# Reading a nanobody interface on YciN

The target is protein YciN from Providencia, possibly a single domain of it, and the binder is a 122-residue nanobody.

Target sequence: MQDNIQYITKDKLIEKANKIIQEHDDFIHGMFVDSVEQHRDTLVFKGEFFLDANGIPTTKSTAAFNMYKHLSHILSAQFHLK

Starting design: QVQLVETGGGLVQAGGSLRLSCAASGNTSGLVFMGWYRQAPGKQRELVAAINYDGMTKYADSVQGRFTISRDNAKNAVYLQMNSLTPEDTAVYFCNASEPNPYSDEHLETYWGQGTQVTVSS

Here is the predicted structure of the unmutated complex.
């Protein structure tokens, strides 16, 4: 079988995602994910978005959204939630 | 320069629905975030929902599952579908948009609409 999609629990997937974040060249201190949902074949990650005290996105928010999109892209090719 | 105009507010009974719209005009090509904020009397303005250019979203916990933000990049518009409304959702709702600020490493340049009143009666 050419497909290596693995079924995984939410907790283990979040753990893997946070390891990838911490090792990524674009890591920002405080960046993390704490949830993931399966939408068809796509994993959607959520976590720290670096909003200011008024809830307004900051420059770090751009990096966070881009990182969580990156996680979705690479991990959806490998994993599916149980 | 970006101008934001909200529409769709009004009076609605608890349990009802409203759809807010916000149109952006002016130099809109750099907008990376759009969103909805609300302010009830005597309270601070708070995030309701934000969406980036690629469609990634963030919701306040109090509206998760009831509200849906969406974005039409061709029209430079953002929408908020508000379902299962309760009196606690009563507020002025503001559209917001943000773009990179070349003079700040930390803050985006942001723009606000004038707001639209949403009133939810019991």
């Amino acid at each position: 079988m050419q497909d290596n999609i693995q079924y995984i629990t939410k907790d283990k997937l979040i753990e893997k995602a946070n390891k990838i974040i911490q090792e990524h060249d674009d890591f920002i201190h405080g960046m993390f994910v704490d949830s993931v949902e399966q939408h068809r074949d796509t994993l959607v990650f959520k976590g720290e978005f670096f909003l200011d005290a008024n809830g307004i996105p900051t420059t770090k928010s751009t990096a966070a959204f881009n990182m969580y999109k990156h996680l979705s892209h690479i991990l959806s090719a490998q994993f599916h939630l149980k | 320069q970006v101008q934001l105009v909200e529409t769709g507010g009004g009076l609605v009974q608890a349990g009802g629905s409203l759809r807010l719209s916000c149109a952006a005009s002016g130099n809109t090509s750099g907008l990376v975030f759009m969103g909805w904020y609300r302010q009830a009397p005597g309270k601070q303005r708070e995030l309701v929902a934000a969406i980036n250019y690629d469609g990634m979203t963030k919701y306040a916990d109090s509206v998760q599952g009831r509200f849906t933000i969406s974005r039409d990049n061709a029209k430079n518009a953002v929408y908020l579908q508000m379902n299962s409304l309760t009196p606690e959702d009563t507020a002025v709702y503001f559209c917001n948009a943000s773009e990179p600020n070349p003079y700040s490493d930390e803050h985006l340049e942001t723009y606000w609409g004038q707001g639209t009143q949403v009133t939810v009666s019991s």

All structures and binding effects here are model predictions, not experimental findings. Numbering runs sequentially along each chain, without an antibody scheme. Residues belong to the binder unless marked as the target's.

In the starting design, Phe33 of CDR1 rests on target Pro57, Ser61, Thr62 and Phe65. In CDR2, Asn52 touches target Phe65, Asp54 forms a salt bridge with target Lys69, Met56 lies against target Phe65 and Tyr68, and Lys58 meets target Phe49 and Leu51. Framework Tyr37 and Trp112, with Glu106 and Leu108 of CDR3, line the target stretch from Gly55 to Thr59.

Each candidate is made from, and compared with, the best design so far, called the parent.

## The CDR loops against the target

Problem: True or false: Met56 to Leu, Glu99 to Arg and His107 to Glu together give weaker predicted binding than the parent.

Solution: True, it is weaker. The model finds no reliable pose. Met56 covers target Phe65 and Tyr68, while the two CDR3 residues have little or no contact, but the loss cannot be assigned to any one edit.

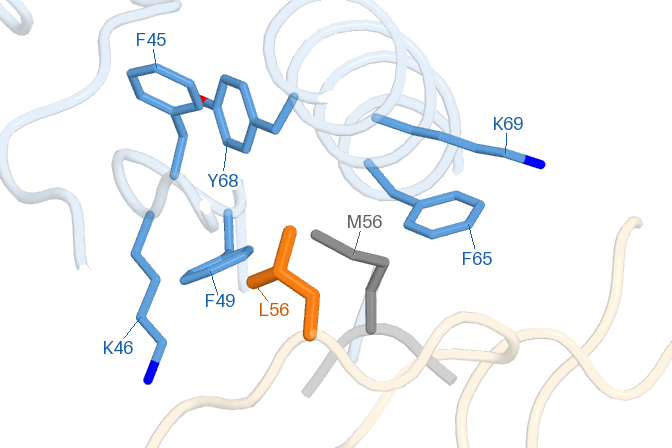
Met56 to Leu near target Phe65 and Tyr68, with the old side chain gray, the new one orange and target residues blue. Only one of the repeated predictions is pictured each time, with dashes for its possible hydrogen bonds; only those that persist from model to model count as bonds in the text.

Problem: Would Leu108 to Tyr in CDR3 boost predicted affinity?

Solution: No, it falls sharply. Leu108 fits against target Pro57, Thr58 and Thr59, and the candidate has no dependable pose. A long, rigid ring may suit this spot less well than a compact aliphatic group.

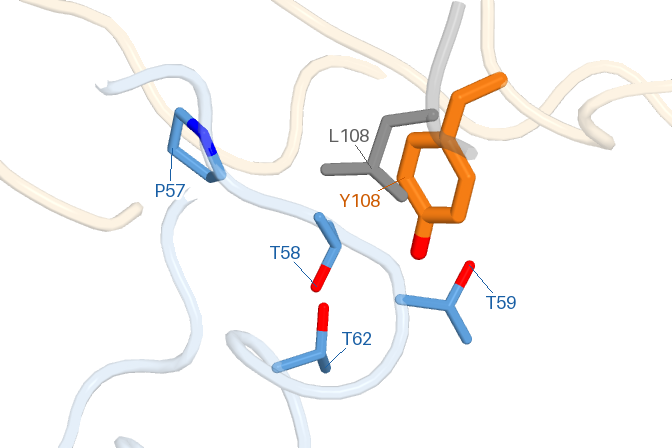
Leu108 to Tyr, laid onto the parent's pose, beside target Pro57, Thr58 and Thr59.

Problem: Is combining Phe33 to Val, Met56 to Ala and Glu106 to Gly a predicted improvement or a regression?

Solution: A large regression, with no trustworthy pose. All three side chains shrink. Trimming Phe33 and Met56 plausibly uncovers target Phe65, and glycine may loosen the backbone that bonds to target Thr59.

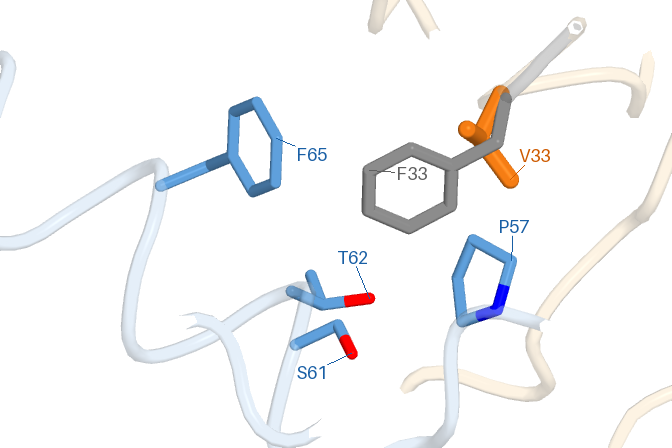
Phe33 to Val, overlaid on the parent's pose, with target Pro57, Ser61, Thr62 and Phe65.

## CDR2 and CDR3 along the target helix

Problem: Do Asn52 to Leu and Asp105 to Tyr weaken or strengthen modelled binding?

Solution: They weaken it greatly, and the pose becomes uncertain. Asn52 touches target Phe65, and Asp105 only grazes target Thr59. Both edits replace small polar groups with larger, greasier ones, and either could be responsible.

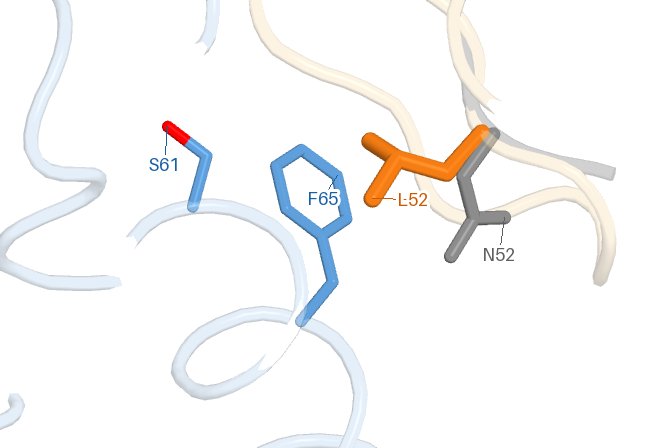
Asn52 to Leu, placed on the parent's pose, near target Ser61 and Phe65.

Problem: Would Glu106 to Asp be expected to hurt how the binder sticks?

Solution: Yes, it is predicted to hurt, and no pose is convincing. Glu106 hydrogen-bonds to target Thr59 through its backbone, which aspartate shares, so the contacts do not explain the loss.

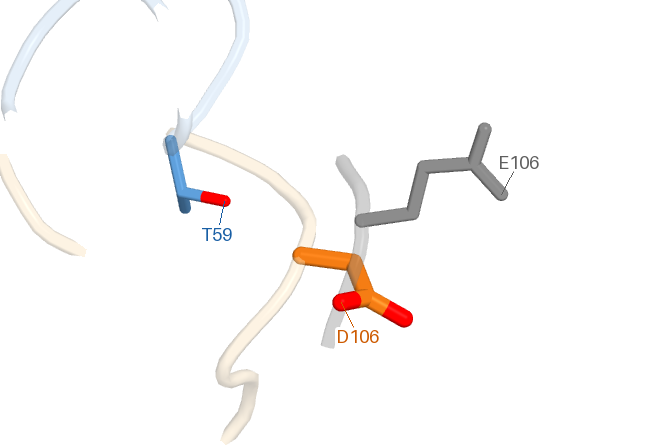
Glu106 to Asp beside target Thr59.

Problem: Do Met56 to Ile and Lys58 to Tyr make the modelled association less stable?

Solution: Yes, it becomes less stable, with no settled pose. Branched isoleucine may fit target Phe65 and Tyr68 less well than flexible methionine, but the new ring near target Phe49 and Leu51 is not tested separately.

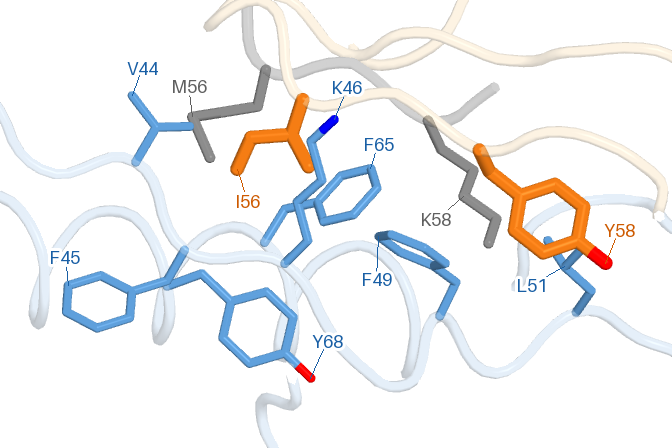
Met56 to Ile and Lys58 to Tyr, with target Phe49, Leu51, Phe65 and Tyr68.

Problem: True or false: the Asn52 to Asp candidate is predicted to bind less tightly than the parent.

Solution: False; it binds more tightly in the model and becomes the parent. Aspartate keeps the contact with target Phe65 and adds a salt bridge to target Lys69, alongside that of Asp54. Gaining a complementary charge at nearly the same size probably explains the benefit. Phe33 and Ala50 also reach target Phe49, and Leu47 replaces Lys58 against target Leu51.

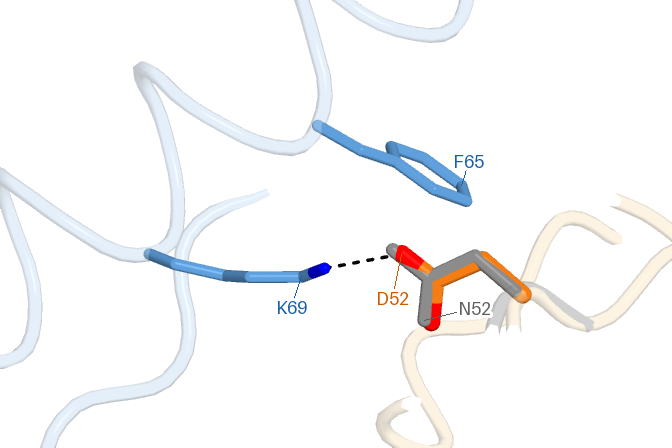
Asn52 to Asp with target Phe65 and Lys69.

Problem: True or false: Glu106 to Asp with Thr110 to Gln, both in CDR3, would raise predicted affinity.

Solution: False; it stays about level, and the parent is kept. Asp106 holds target Thr59 with an extra backbone hydrogen bond, and the longer Gln110 lies against target Ile56, which threonine only brushed. Met56 and Lys58 take over contacts with target Phe49 and Leu51 from Phe33, Ala50 and Leu47, so gains and losses may cancel.

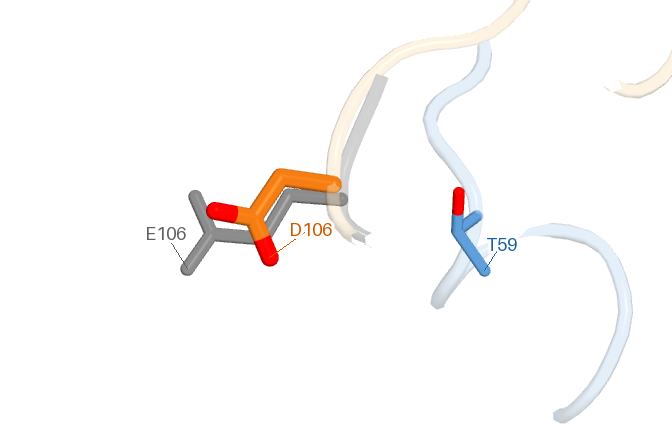
Glu106 to Asp next to target Thr59.

## The central patch and its flanks

Problem: For predicted binding, is Phe33 to Tyr an improvement or a regression?

Solution: A large regression. Tyrosine hydrogen-bonds to target Thr62, but no longer packs against it or target Phe49, and the contacts of Leu47 and Ala50 vanish. The hydroxyl probably displaces a closely fitted ring, showing that new hydrogen bonds need not pay for lost packing.

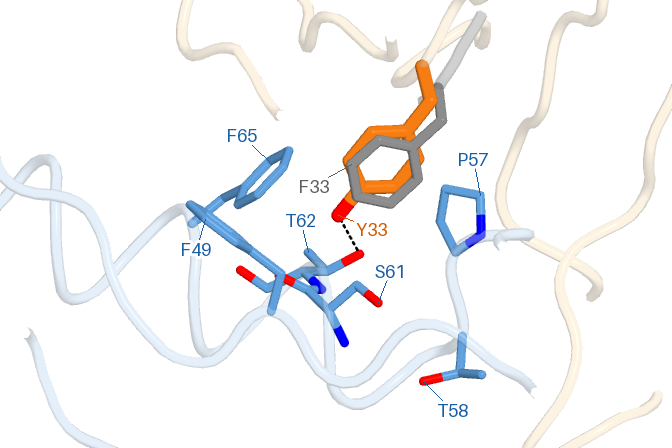
Phe33 to Tyr among target Phe49, Pro57, Ser61, Thr62 and Phe65.

Problem: Do Phe33 to Leu, Asp54 to Gln and Glu106 to Ile strengthen or weaken computed binding?

Solution: They weaken it severely, leaving no reliable pose. The candidate gives up the central ring and an acid paired with target Lys69, and alters the residue bonded to target Thr59. Their shares of the loss are unknown.

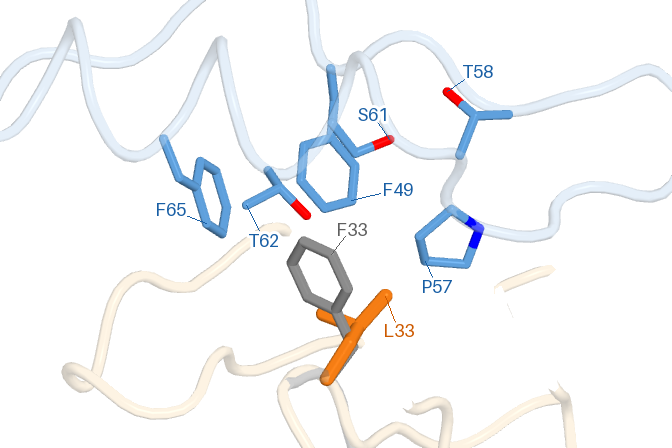
Phe33 to Leu, laid onto the parent's pose, with target Phe49, Pro57, Thr62 and Phe65.

Problem: Would Leu108 to His harm the predicted hold on the target?

Solution: Yes, it is expected to hurt. Histidine still meets target Thr58 and Thr59 and bonds to the latter's backbone, but loses target Pro57. As with tyrosine, a polar ring seems a poor substitute for leucine's nonpolar shape.

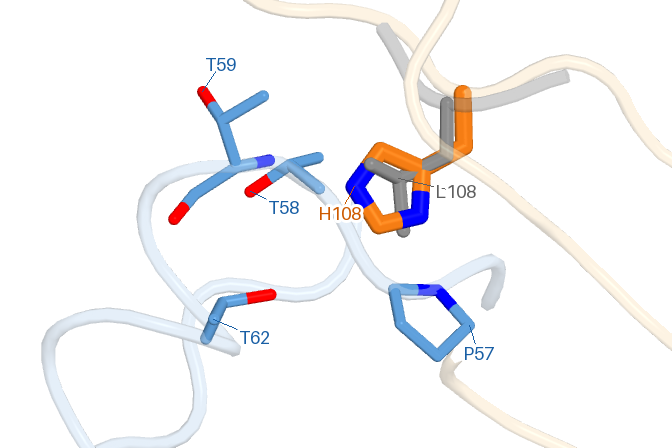
Leu108 to His beside target Pro57, Thr58 and Thr59.

Problem: Do Met56 to Leu, Glu106 to Asp and Thr110 to Gln destabilize the modelled complex?

Solution: No, it becomes more stable, and all three edits carry forward. Leu56 keeps target Phe65 and Lys69 while trading target Tyr68 for Lys46, to which Thr57 now hydrogen-bonds. Asp106 and Gln110 again engage target Thr59 and Ile56. That pair alone was neutral, so leucine makes the difference in this setting, perhaps by seating CDR2 against the target strand. Its earlier loss came with different partners and parent.

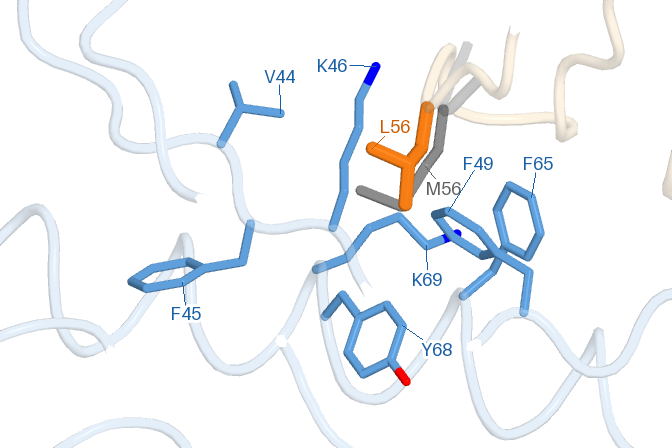
Met56 to Leu with target Lys46, Phe65, Tyr68 and Lys69.

Problem: True or false: Phe33 to Glu gives looser predicted binding than the parent.

Solution: True, far looser, and the model cannot place the binder with confidence. Glutamate would probably bury an unpaired charge where the ring meets target Pro57 and Phe65.

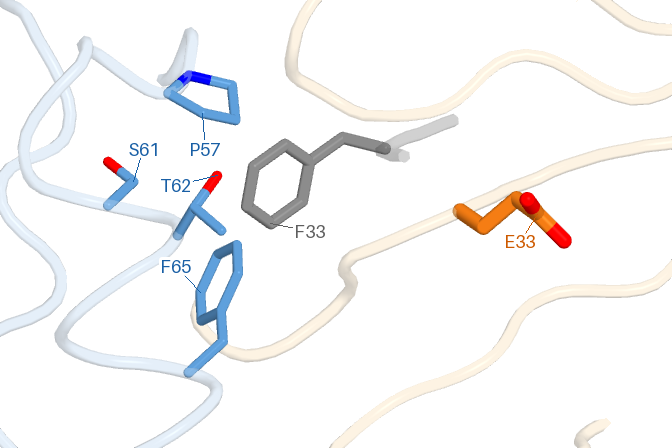
Phe33 to Glu near target Pro57, Ser61, Thr62 and Phe65.

## Around the target's loop

Problem: Would the CDR3 edits Ser98 to Asn, Ser104 to Met and Gln110 to Asn boost predicted affinity?

Solution: No, it drops steeply. The shorter Asn110 hardly reaches target Ile56, position 98 still just skims target Pro57, and position 104 has no lasting contact. CDR2 also loses some contact with target Lys46 and Lys69. These shifts do not clearly explain so large a drop.

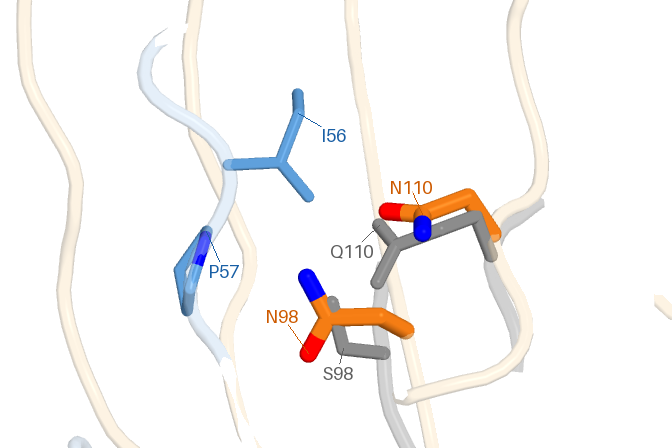
Gln110 to Asn and Ser98 to Asn beside target Ile56 and Pro57.

Problem: Are Thr57 to Asp, Ser98 to Asp and Leu108 to Thr together a predicted step forward or back?

Solution: A long step back, with no credible pose. Aspartate might seem to suit target Lys46, which Thr57 hydrogen-bonds. However, the candidate also puts a charge beside target Pro57 and shrinks the leucine covering it, so the cause is unresolved.

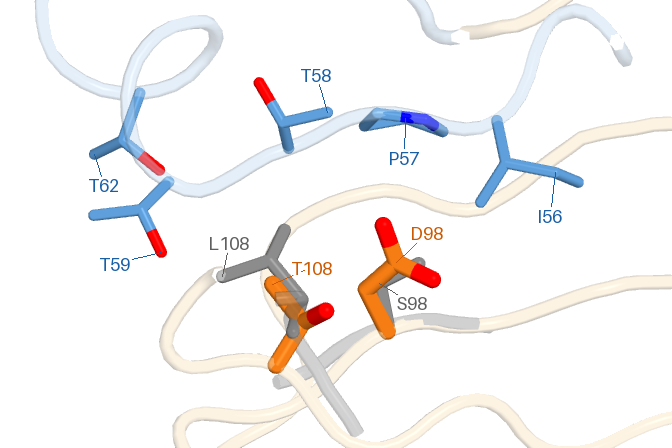
Leu108 to Thr and Ser98 to Asp, overlaid on the parent's pose, with target Pro57, Thr58 and Thr59.

Problem: Do Lys58 to Tyr and Tyr59 to Asn in CDR2 weaken or strengthen modelled binding?

Solution: They strengthen it, and this candidate becomes the parent. Tyr58 meets target Phe49 and Leu51 as lysine did, plausibly with a broader nonpolar face. Phe33, Ala50 and Leu47 regain contact there, while Asp52 and Leu56 stop packing against target Lys69. Position 59 has no steady contact before or after, but could act indirectly. Since Tyr58 lost alongside Ile56, context appears to matter.

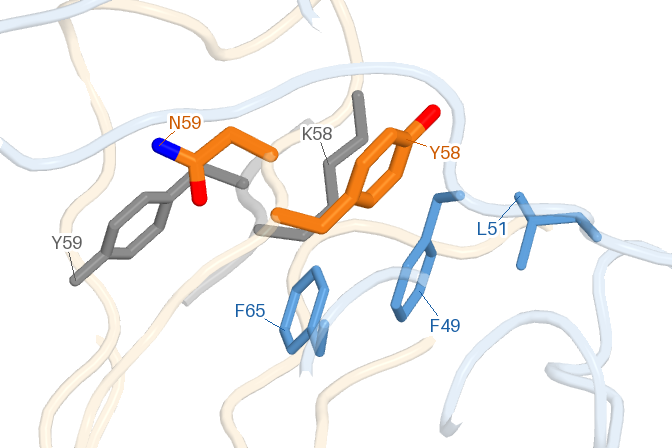
Lys58 to Tyr and Tyr59 to Asn with target Phe49 and Leu51.

Problem: Would Phe33 to Trp be expected to hurt binding?

Solution: Yes, badly in the model, and no dependable pose remains. The double ring is probably too large for the space between target Phe49, Pro57, Thr62 and Phe65.

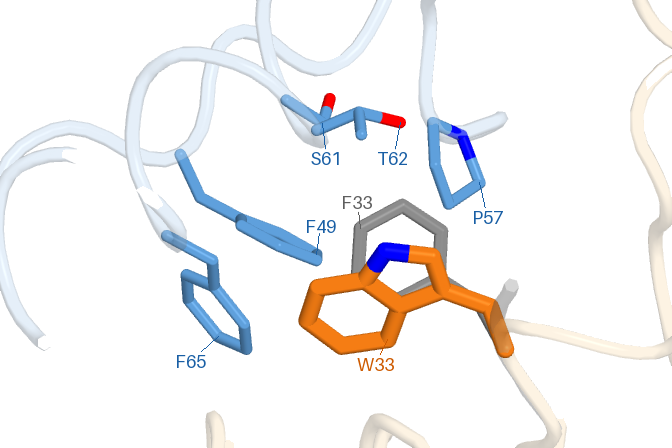
Phe33 to Trp, placed on the parent's pose, among target Phe49, Pro57, Thr62 and Phe65.

## What this target wants

The best design carries Asn52 to Asp, Met56 to Leu, Lys58 to Tyr, Tyr59 to Asn, Glu106 to Asp and Thr110 to Gln. It is predicted to bind far better than the start, with a confidently modelled interface.

Final design: QVQLVETGGGLVQAGGSLRLSCAASGNTSGLVFMGWYRQAPGKQRELVAAIDYDGLTYNADSVQGRFTISRDNAKNAVYLQMNSLTPEDTAVYFCNASEPNPYSDDHLEQYWGQGTQVTVSS

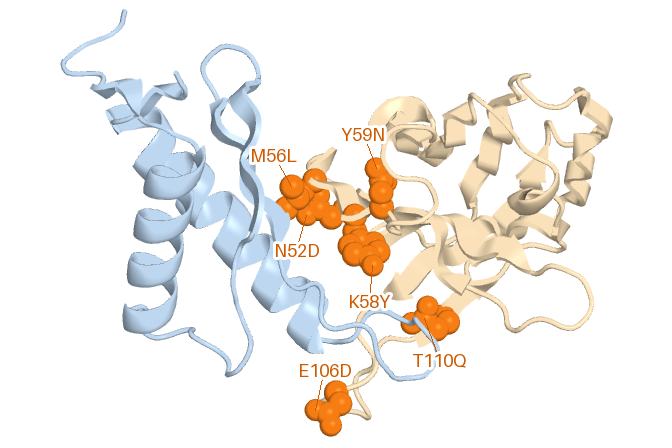
The final complex, with the target pale blue, the binder pale orange and side chains that differ from the start as orange spheres.

The predictions favor phenylalanine at 33 against the patch around target Phe65, and leucine at 108 over target Pro57. They favor aspartates at 52 and 54 facing target Lys69. In the combinations tried, they also favor leucine at 56 on target Lys46, Phe65 and Tyr68, and tyrosine at 58, with Asn59, by target Phe49 and Leu51.

The best model also keeps Thr57 bonded to target Lys46, the backbone of 105 and 106 bonded to target Thr59, and Tyr37, Gln110 and Trp112 against target Ile56.

The predictions argue against added bulk, a hydroxyl or a charge at 33, against polar rings at 108, and against trading close packing for extra hydrogen bonds.